# Mutations in a nanobody designed against YbcJ

The starting design is a 126-residue nanobody that sits with its CDR2 and CDR3 loops against the ribosome-associated protein YbcJ from Nocardioidaceae. All structures and outcomes here are computed predictions, untested by experiment.

Target sequence: MEIEIGEETIRLGQLLKFANLVADGAEAKTLIIDGAVRVDGEVETRRGRQVGIGSTVEIDLRQGRQELLVVHPGGRGRLLRPTLRDSRSDGHTEPAGDR

Starting design: QVQLVESGGGLVQAGGSLRLSCAASGRTSDLALVGWFRQAQGKEREFVATIFWRSGRTYYTNSVKGRFTISRDDATNTVYLQMNSLKPEDTAIYYCAAWEEDDDGDLTDPSSYYYWGQGTQVTVSS

Backbone model:
């Protein structure tokens, strides 16, 4: 399954929610801490792991393993504009207030 | 609180085997994972393997894949590290470490862990 993102990266926990694999952050955390999630073939336990264009994410769910490929709108491996906001000059458009 | 006690270290010739044990006690129902790190003389502590407490999933650093097996005995809350085909490069103090369910971070980073055993020495002679 391909997941289109409008930015260069997405946080792993947000990716799972955006892909409709979990209902909320608590469910995302449960999958991640159970070792059910791999990024580019390696188990990942950081909910805040930045996942970029071209990365593969594997998730072991009850109904089977899901595979996500993170892509730009309009196709895999193609880079468009990095963000939708002018303030992205610092490279981070999403607030860090979740910390 | 969780307490971790390692055992099973010793001296072994290259090509030999050892089995390490990590007995977990206390509030073990809150554990998320139990893993092994090792520290060779003059080096930083490095990740070896982990087992996820609830799911039973395992994860290994590349240098030990195919040689080491981590497992868990649910009845005794004991984690084992079966080490086969040992090499002199495996010589280190081996530490058991654990996360609780509320922990988050890089499972290979020693600074992410609150619970540690005292360590057990493994020496592999040529």

Residues are numbered sequentially along each chain, without an antibody numbering scheme. The binder's CDR2 covers the end of a target helix at I33 and D34 and the loop beyond it, while CDR3 reaches from target K29 to T45. A32 in the binder's CDR1 also rests on target I33. Each candidate is made by mutating the current lead, the best design so far, and is compared with it.

Candidate 1. F52R+R57Y changes CDR2. F52 lies across target I33, D34, G35, V43 and T45. R57 hydrogen-bonds to the target's D34 backbone, rests on G35 and A36, and forms a salt bridge with D60. Only predicted improvements are worth keeping, so does this pair qualify? Result: It doesn't; predicted binding falls sharply, and the binder cannot be placed reliably. A charge on a largely nonpolar patch and the loss of a salt bridge are both plausible causes, but their effects cannot be separated.

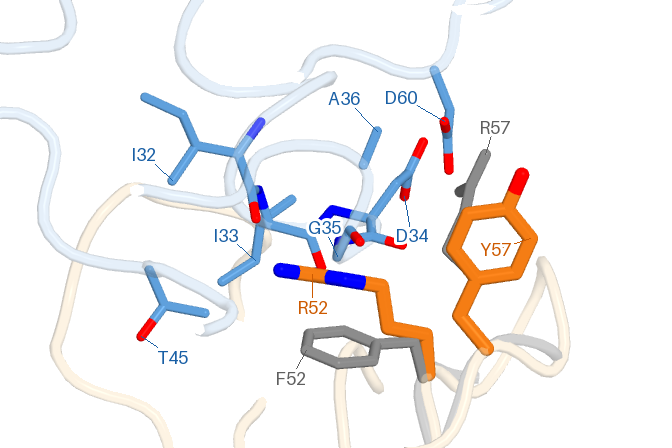
F52R+R57Y laid onto the starting pose near target I33, D34 and D60, with old side chains gray, new ones orange and target residues blue. Here and below, any dashes link polar atoms that lie close in one sampled model; some don't hold up in repeat predictions, and the text doesn't count them.

Candidate 2. D106F replaces a CDR3 aspartate that only grazes target T45 and R46. Would it hurt the binder's grip? Result: Yes, the modelled grip is much weaker, and no dependable pose emerges. The slight original contacts explain little, though a bulky ring may be hard to accommodate beside this target loop.

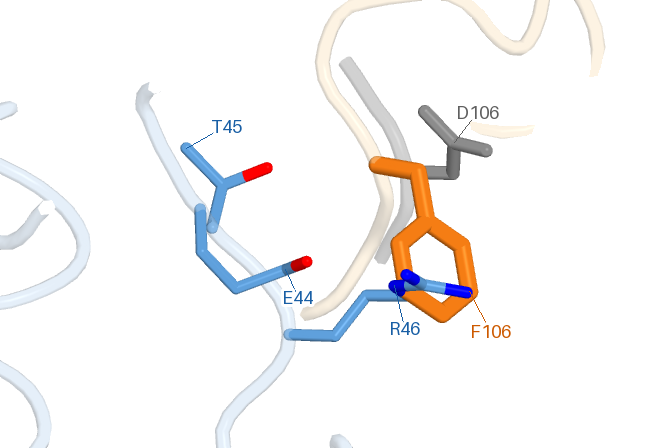
D106F overlaid on the starting pose, beside target E44, T45 and R46.

Candidate 3. D104S shortens and neutralizes a CDR3 side chain at the fringe of target T45, R46 and R47. In brief, what is the expected effect? Result: It is expected to diminish binding greatly, and the binder's position becomes uncertain. Attraction between the aspartate and the target's arginines may matter more than its light contact suggests.

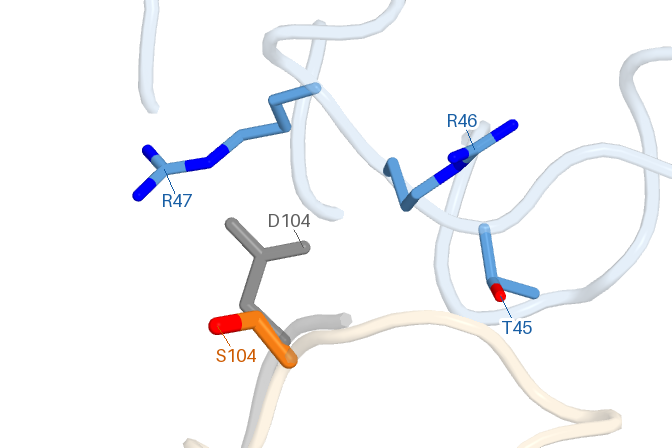
D104S overlaid on the starting pose, beside target T45, R46 and R47.

Candidate 4. E101R reverses the charge of a CDR3 residue that brushes target K29 and I33. Is it deleterious to binding? Result: No, it is predicted to be advantageous, and it enters the current lead. R101 forms a salt bridge with target D34. The likely benefit is that an acid near an acidic target residue gives way to a long, positive side chain that pairs with it.

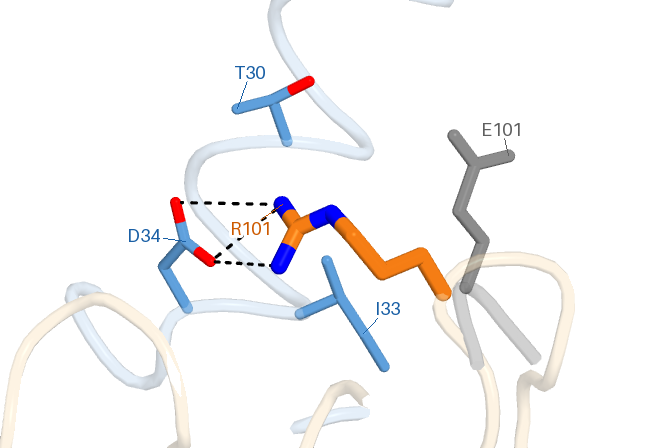
E101R with target T30, I33 and D34.

Candidate 5. Y59V+D103T alters both loops. Y59 in CDR2 hydrogen-bonds to target E42 and leans on V43, while D103 in CDR3 scarcely meets target I33. Suppose both mutations were present: would the binder be poorer? Result: No, it is predicted to be better, and both are carried forward. V59 keeps the nonpolar contact with target V43 and gives up the hydrogen bond, while T103 remains peripheral. These contacts do not explain the gain, and neither mutation can be credited alone.

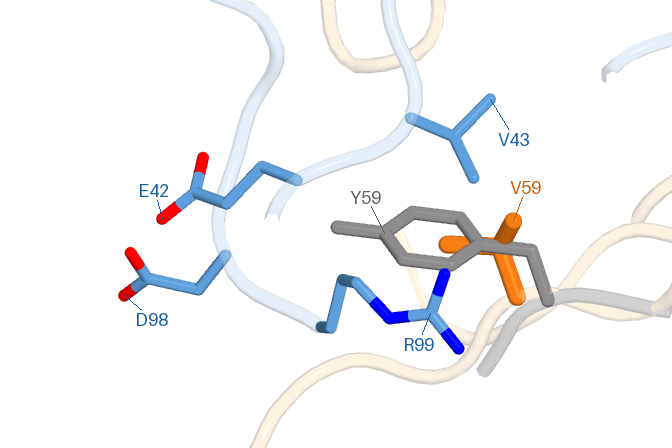
Y59V with target E42 and V43.

Candidate 6. S55L replaces a CDR2 serine that hydrogen-bonds to the backbone of target D34. Does it qualify as an improvement? Result: It doesn't; computed binding drops steeply. L55 touches target D34 and A36 but cannot make the hydrogen bond. Binder R57 also shifts, trading its bond to the target's D34 backbone for one to G35, losing its packing against G35 and A36, and approaching the like charges of R38 and R65. The larger, nonpolar side chain seems to upset a small polar network.

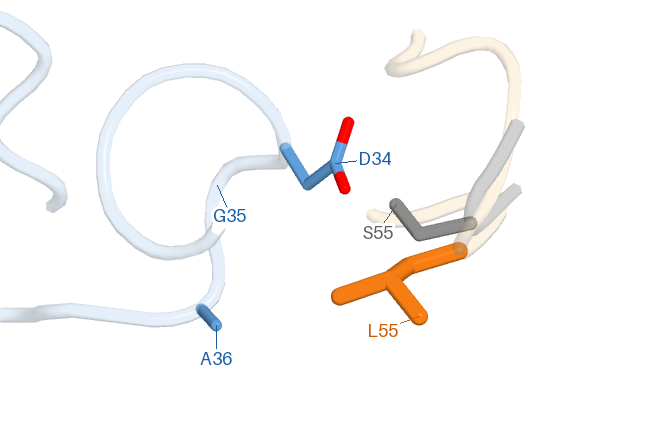
S55L with target D34, G35 and A36.

Candidate 7. G105W adds a large ring to a CDR3 glycine whose backbone hydrogen-bonds to target T45. Would this loosen the binder's hold? Result: Yes, it is predicted to weaken binding severely, with no trustworthy placement on the target. Glycine allows close backbone approach and unusual turns, and a side chain could interfere with either.

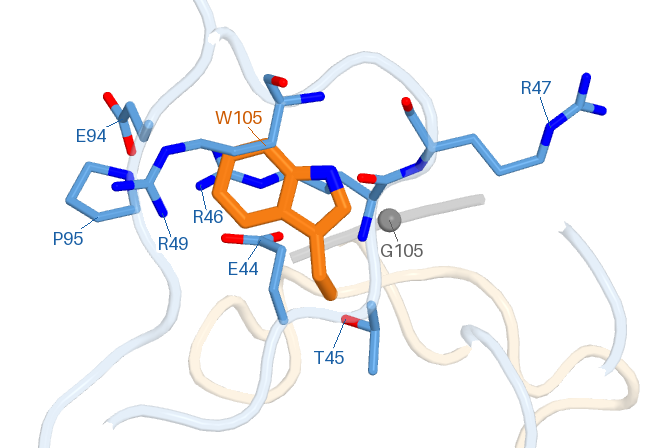
G105W superimposed on the lead's pose, near target T45, R46 and R47.

Candidate 8. G105E puts a flexible acid at the same glycine, whose backbone bonds to target T45, next to R46. What effect should be expected? Result: A large loss of binding is expected, again without a settled pose. Since an acid and an aromatic ring fare alike, the position probably needs glycine's small size or backbone freedom.

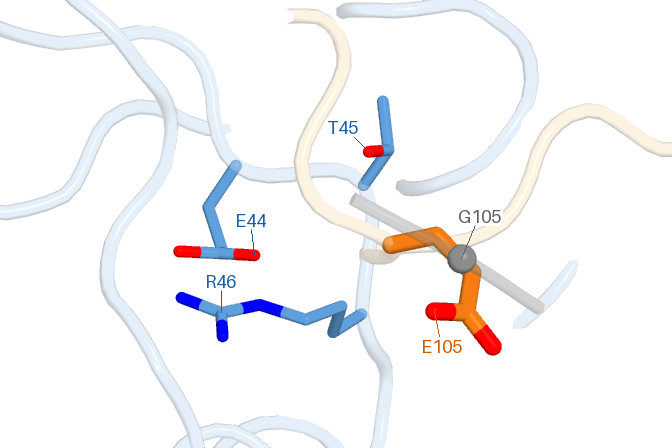
G105E superimposed on the lead's pose, near target E44, T45 and R46.

Candidate 9. F52L keeps a hydrophobic side chain in CDR2 but removes the ring spanning target I33, D34, G35, V43 and T45. Is that deleterious? Result: Yes, strongly so in the prediction, which no longer docks the binder convincingly. Hydrophobicity alone appears insufficient, and the broad, flat ring may be needed to bridge the target's helix and loop.

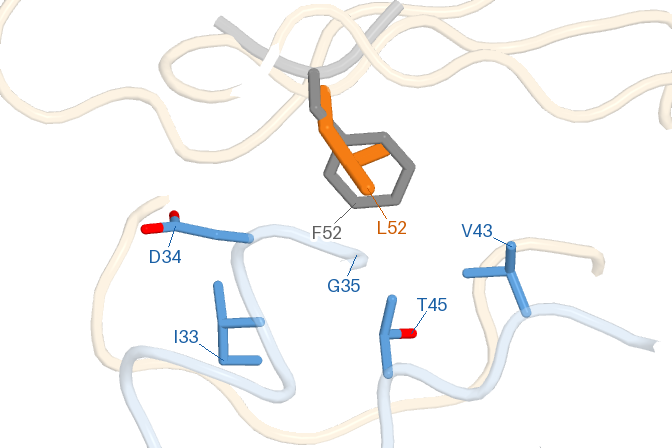
F52L with target I33, D34, G35, V43 and T45.

Candidate 10. W99Y shrinks a CDR3 aromatic that rests against target I33 and T45. With it present, would the binder be poorer? Result: No, it is modelled as better and becomes the current lead. Y99 only skims target T45, and binder A32 leaves target I33. However, binder R101 now lies against target I33, D106 against target R46, and L107 against target V43. The smaller ring may let the rest of CDR3 settle closer.

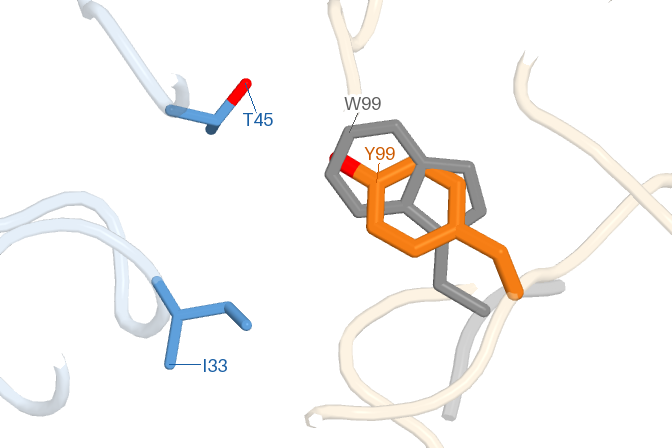
W99Y with target I33 and T45.

Candidate 11. R101D puts a short acid in place of the arginine that lies along target I33 and pairs with D34. Does it earn a place by improving binding? Result: It doesn't; predicted binding goes down a long way. D101 makes only glancing contact with target K29 and I33. Binder R54 takes up a salt bridge with target D34, and binder A32 and Y99 meet I33, evidently without compensating. As with the original glutamate, negative charge seems poorly suited here.

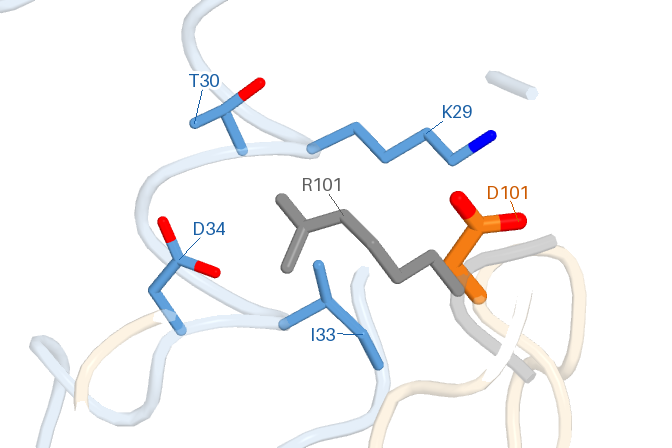
R101D with target K29, T30, I33 and D34.

Candidate 12. D104E lengthens the CDR3 acid, which in the current lead rests on target R46 and hydrogen-bonds to the R47 backbone. Would the grip suffer? Result: No, predicted binding holds about steady, and the lead keeps D104. E104 preserves those contacts and adds a salt bridge with target R47 and a hydrogen bond to the G48 backbone. Keeping the charge may be what counts, since the added contacts bring no clear gain.

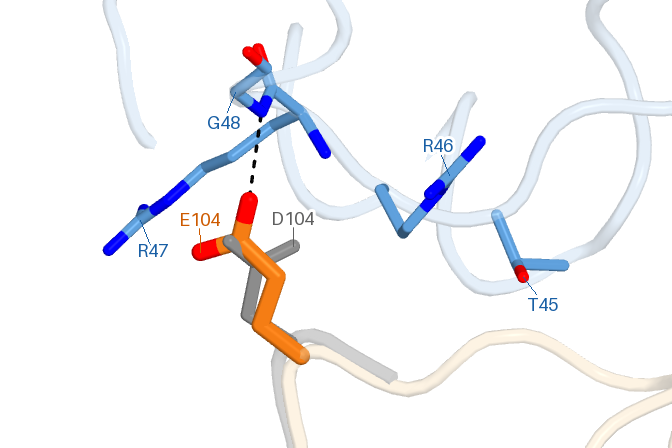
D104E with target R46, R47 and G48.

Candidate 13. R101Y+D104Q neutralizes two CDR3 residues. R101 engages target I33 and D34, while D104 engages target R46 and the R47 backbone. What is the expected effect? Result: Binding is expected to diminish markedly, and the arrangement of the complex is left unresolved. Both sites lose a charge that complements the target, so either mutation or both could be responsible.

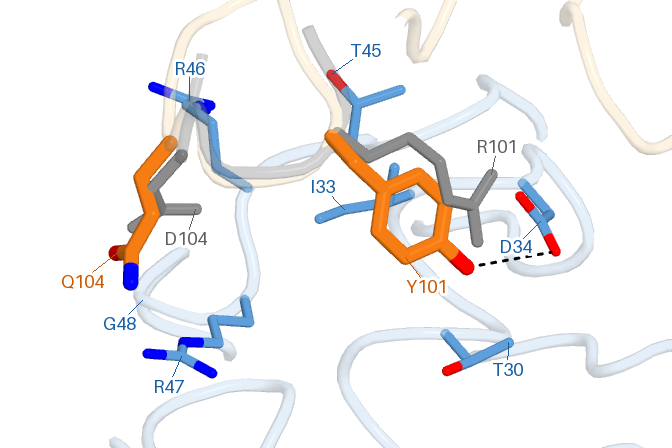
R101Y+D104Q with target I33, D34, R46 and R47.

Candidate 14. R101M offers a long, uncharged side chain where arginine lines target I33 and forms a salt bridge with D34. Is it harmful to binding? Result: Yes, it is predicted to be deleterious, though less so than R101D. M101 keeps the contact with target I33 but loses the salt bridge. This suggests that arginine contributes through its charged tip as well as its nonpolar stem.

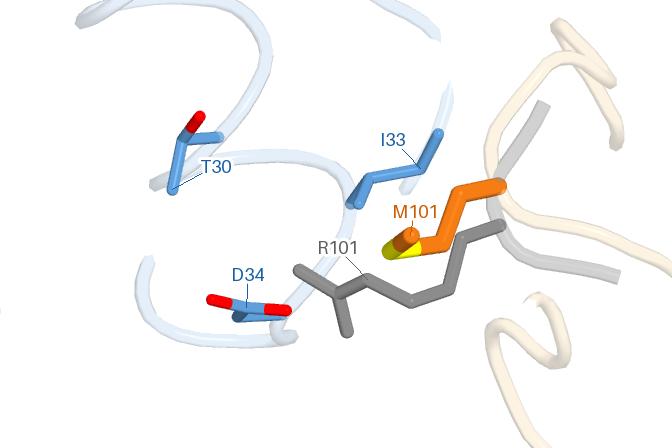
R101M with target T30, I33 and D34.

Candidate 15. G105E is now made in a lead that carries W99Y, where the glycine's backbone still bonds to target T45. Would this version be a poorer binder? Result: Yes, it is predicted to be far poorer, with no credible binding position. The changed CDR3 contacts apparently do not relax the need for glycine.

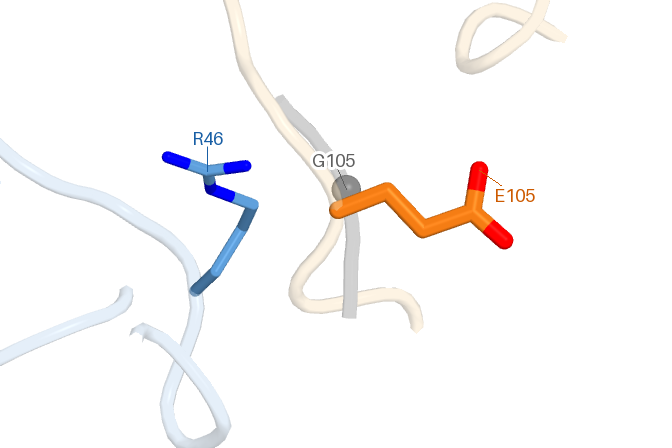
G105E laid onto the lead's pose, beside target R46.

Candidate 16. R57N+R101H replaces two arginines. R57 in CDR2 bonds to the target's D34 backbone, covers G35 and A36, and pairs with D60. R101 in CDR3 meets target I33 and pairs with D34. Does the combination qualify for keeping? Result: It doesn't; modelled binding is much lower. N57 makes only a hydrogen bond to the target's G35 backbone, while H101 contacts target I33 and D34 and hydrogen-bonds to the latter. Hydrogen bonds seem a poor substitute for the lost salt bridges, though each mutation's share is unknown.

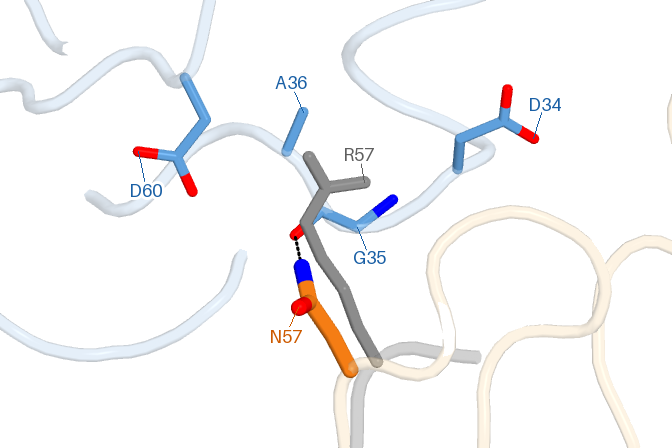
R57N with target D34, G35, A36 and D60.

Candidate 17. S55F puts a ring where the CDR2 serine touches target D34 and hydrogen-bonds to its backbone. Would it hurt the binder's hold? Result: Yes, it is predicted to weaken binding, although less than S55L did in an earlier lead. F55 still touches target D34, and binder R54 gains contact and a salt bridge with that residue. The hydrogen bond is lost with both leucine and phenylalanine, which points to the serine hydroxyl as the useful feature.

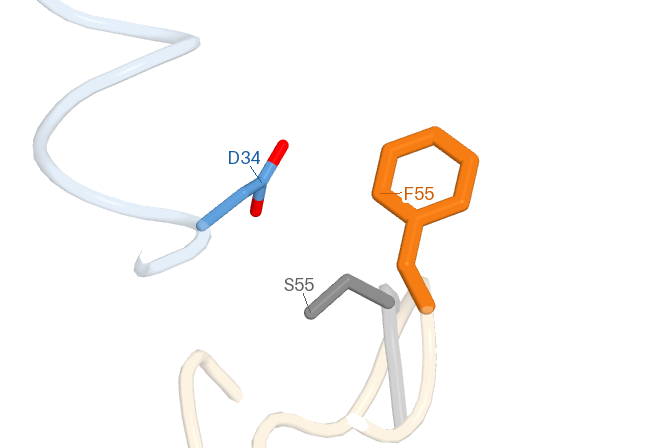
S55F with target D34.

Candidate 18. Y99R+G105E introduces opposite charges into CDR3. Y99 lightly brushes target T45, and the G105 backbone hydrogen-bonds to it. What is the expected effect? Result: A major decline in binding is expected, and the binder finds no well-defined position. G105E behaves this way alone, so little can be learned about Y99R except that it offers no rescue.

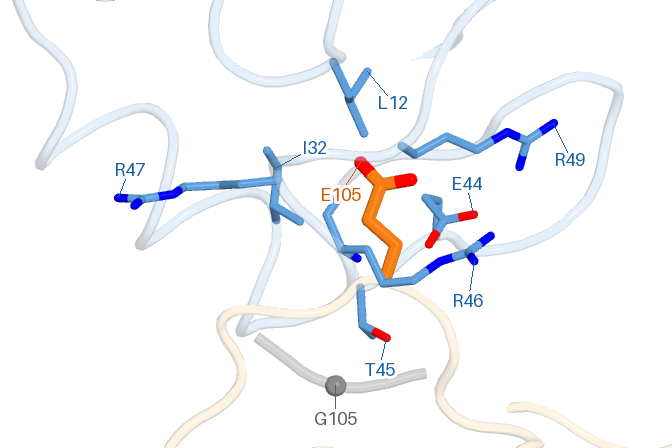
G105E overlaid on the lead's pose, near target T45, R46 and R47.

Candidate 19. D106S substitutes a small, neutral side chain for the CDR3 aspartate that now lies against target R46. Is it deleterious? Result: No, it is predicted to be roughly neutral, and the lead keeps D106. S106 has only faint contact with target T45 and R46. The charge seems dispensable, so the loss with D106F in the starting design more likely reflects the ring's bulk or hydrophobicity.

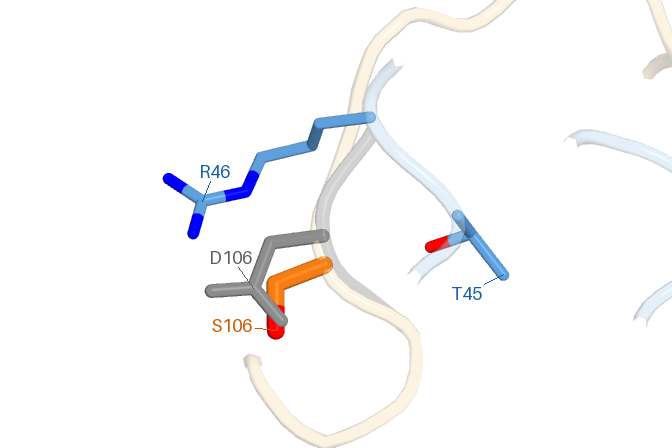
D106S with target T45 and R46.

The best design overall is candidate 10, which carries Y59V+W99Y+E101R+D103T. It is predicted to bind far better than the starting design, and its interface is modelled with confidence.

Final design: QVQLVESGGGLVQAGGSLRLSCAASGRTSDLALVGWFRQAQGKEREFVATIFWRSGRTVYTNSVKGRFTISRDDATNTVYLQMNSLKPEDTAIYYCAAYERDTDGDLTDPSSYYYWGQGTQVTVSS

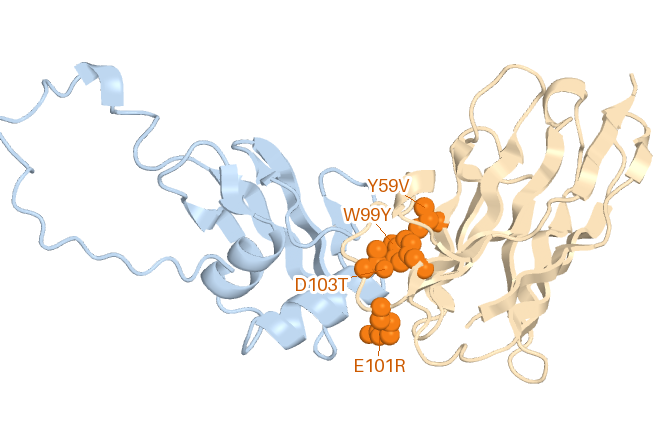
The whole final complex, with the target pale blue, the binder pale orange and the side chains that differ from the start as orange spheres.

Around the end of the target's helix, the predictions favor a broad aromatic ring and well-placed polar partners. Binder F52 spans target I33 to G35 and reaches V43 and T45, a job for which leucine seems inadequate. Binder S55 supplies a small hydroxyl to the target's D34 backbone, and R101 supplies a long, positive side chain that lies along target I33 and pairs with D34. Binder R57 reaches target D60 and appears worth keeping, although it was only changed alongside other mutations.

Along the target's loop from V43 to R47, the predictions favor a close approach by CDR3. The backbones of binder G105 and L107 hydrogen-bond to target T45, with L107 and V59 covering target V43. Binder position 104 suits either acid beside the target's arginines, position 106 accepts aspartate or serine, and position 99 does better with tyrosine than tryptophan.

On the binder, the predictions argue against losing the ring at 52, large nonpolar residues at 55, an acid or loss of positive charge at 101, neutralizing 104, replacing the glycine at 105, and a bulky ring at 106.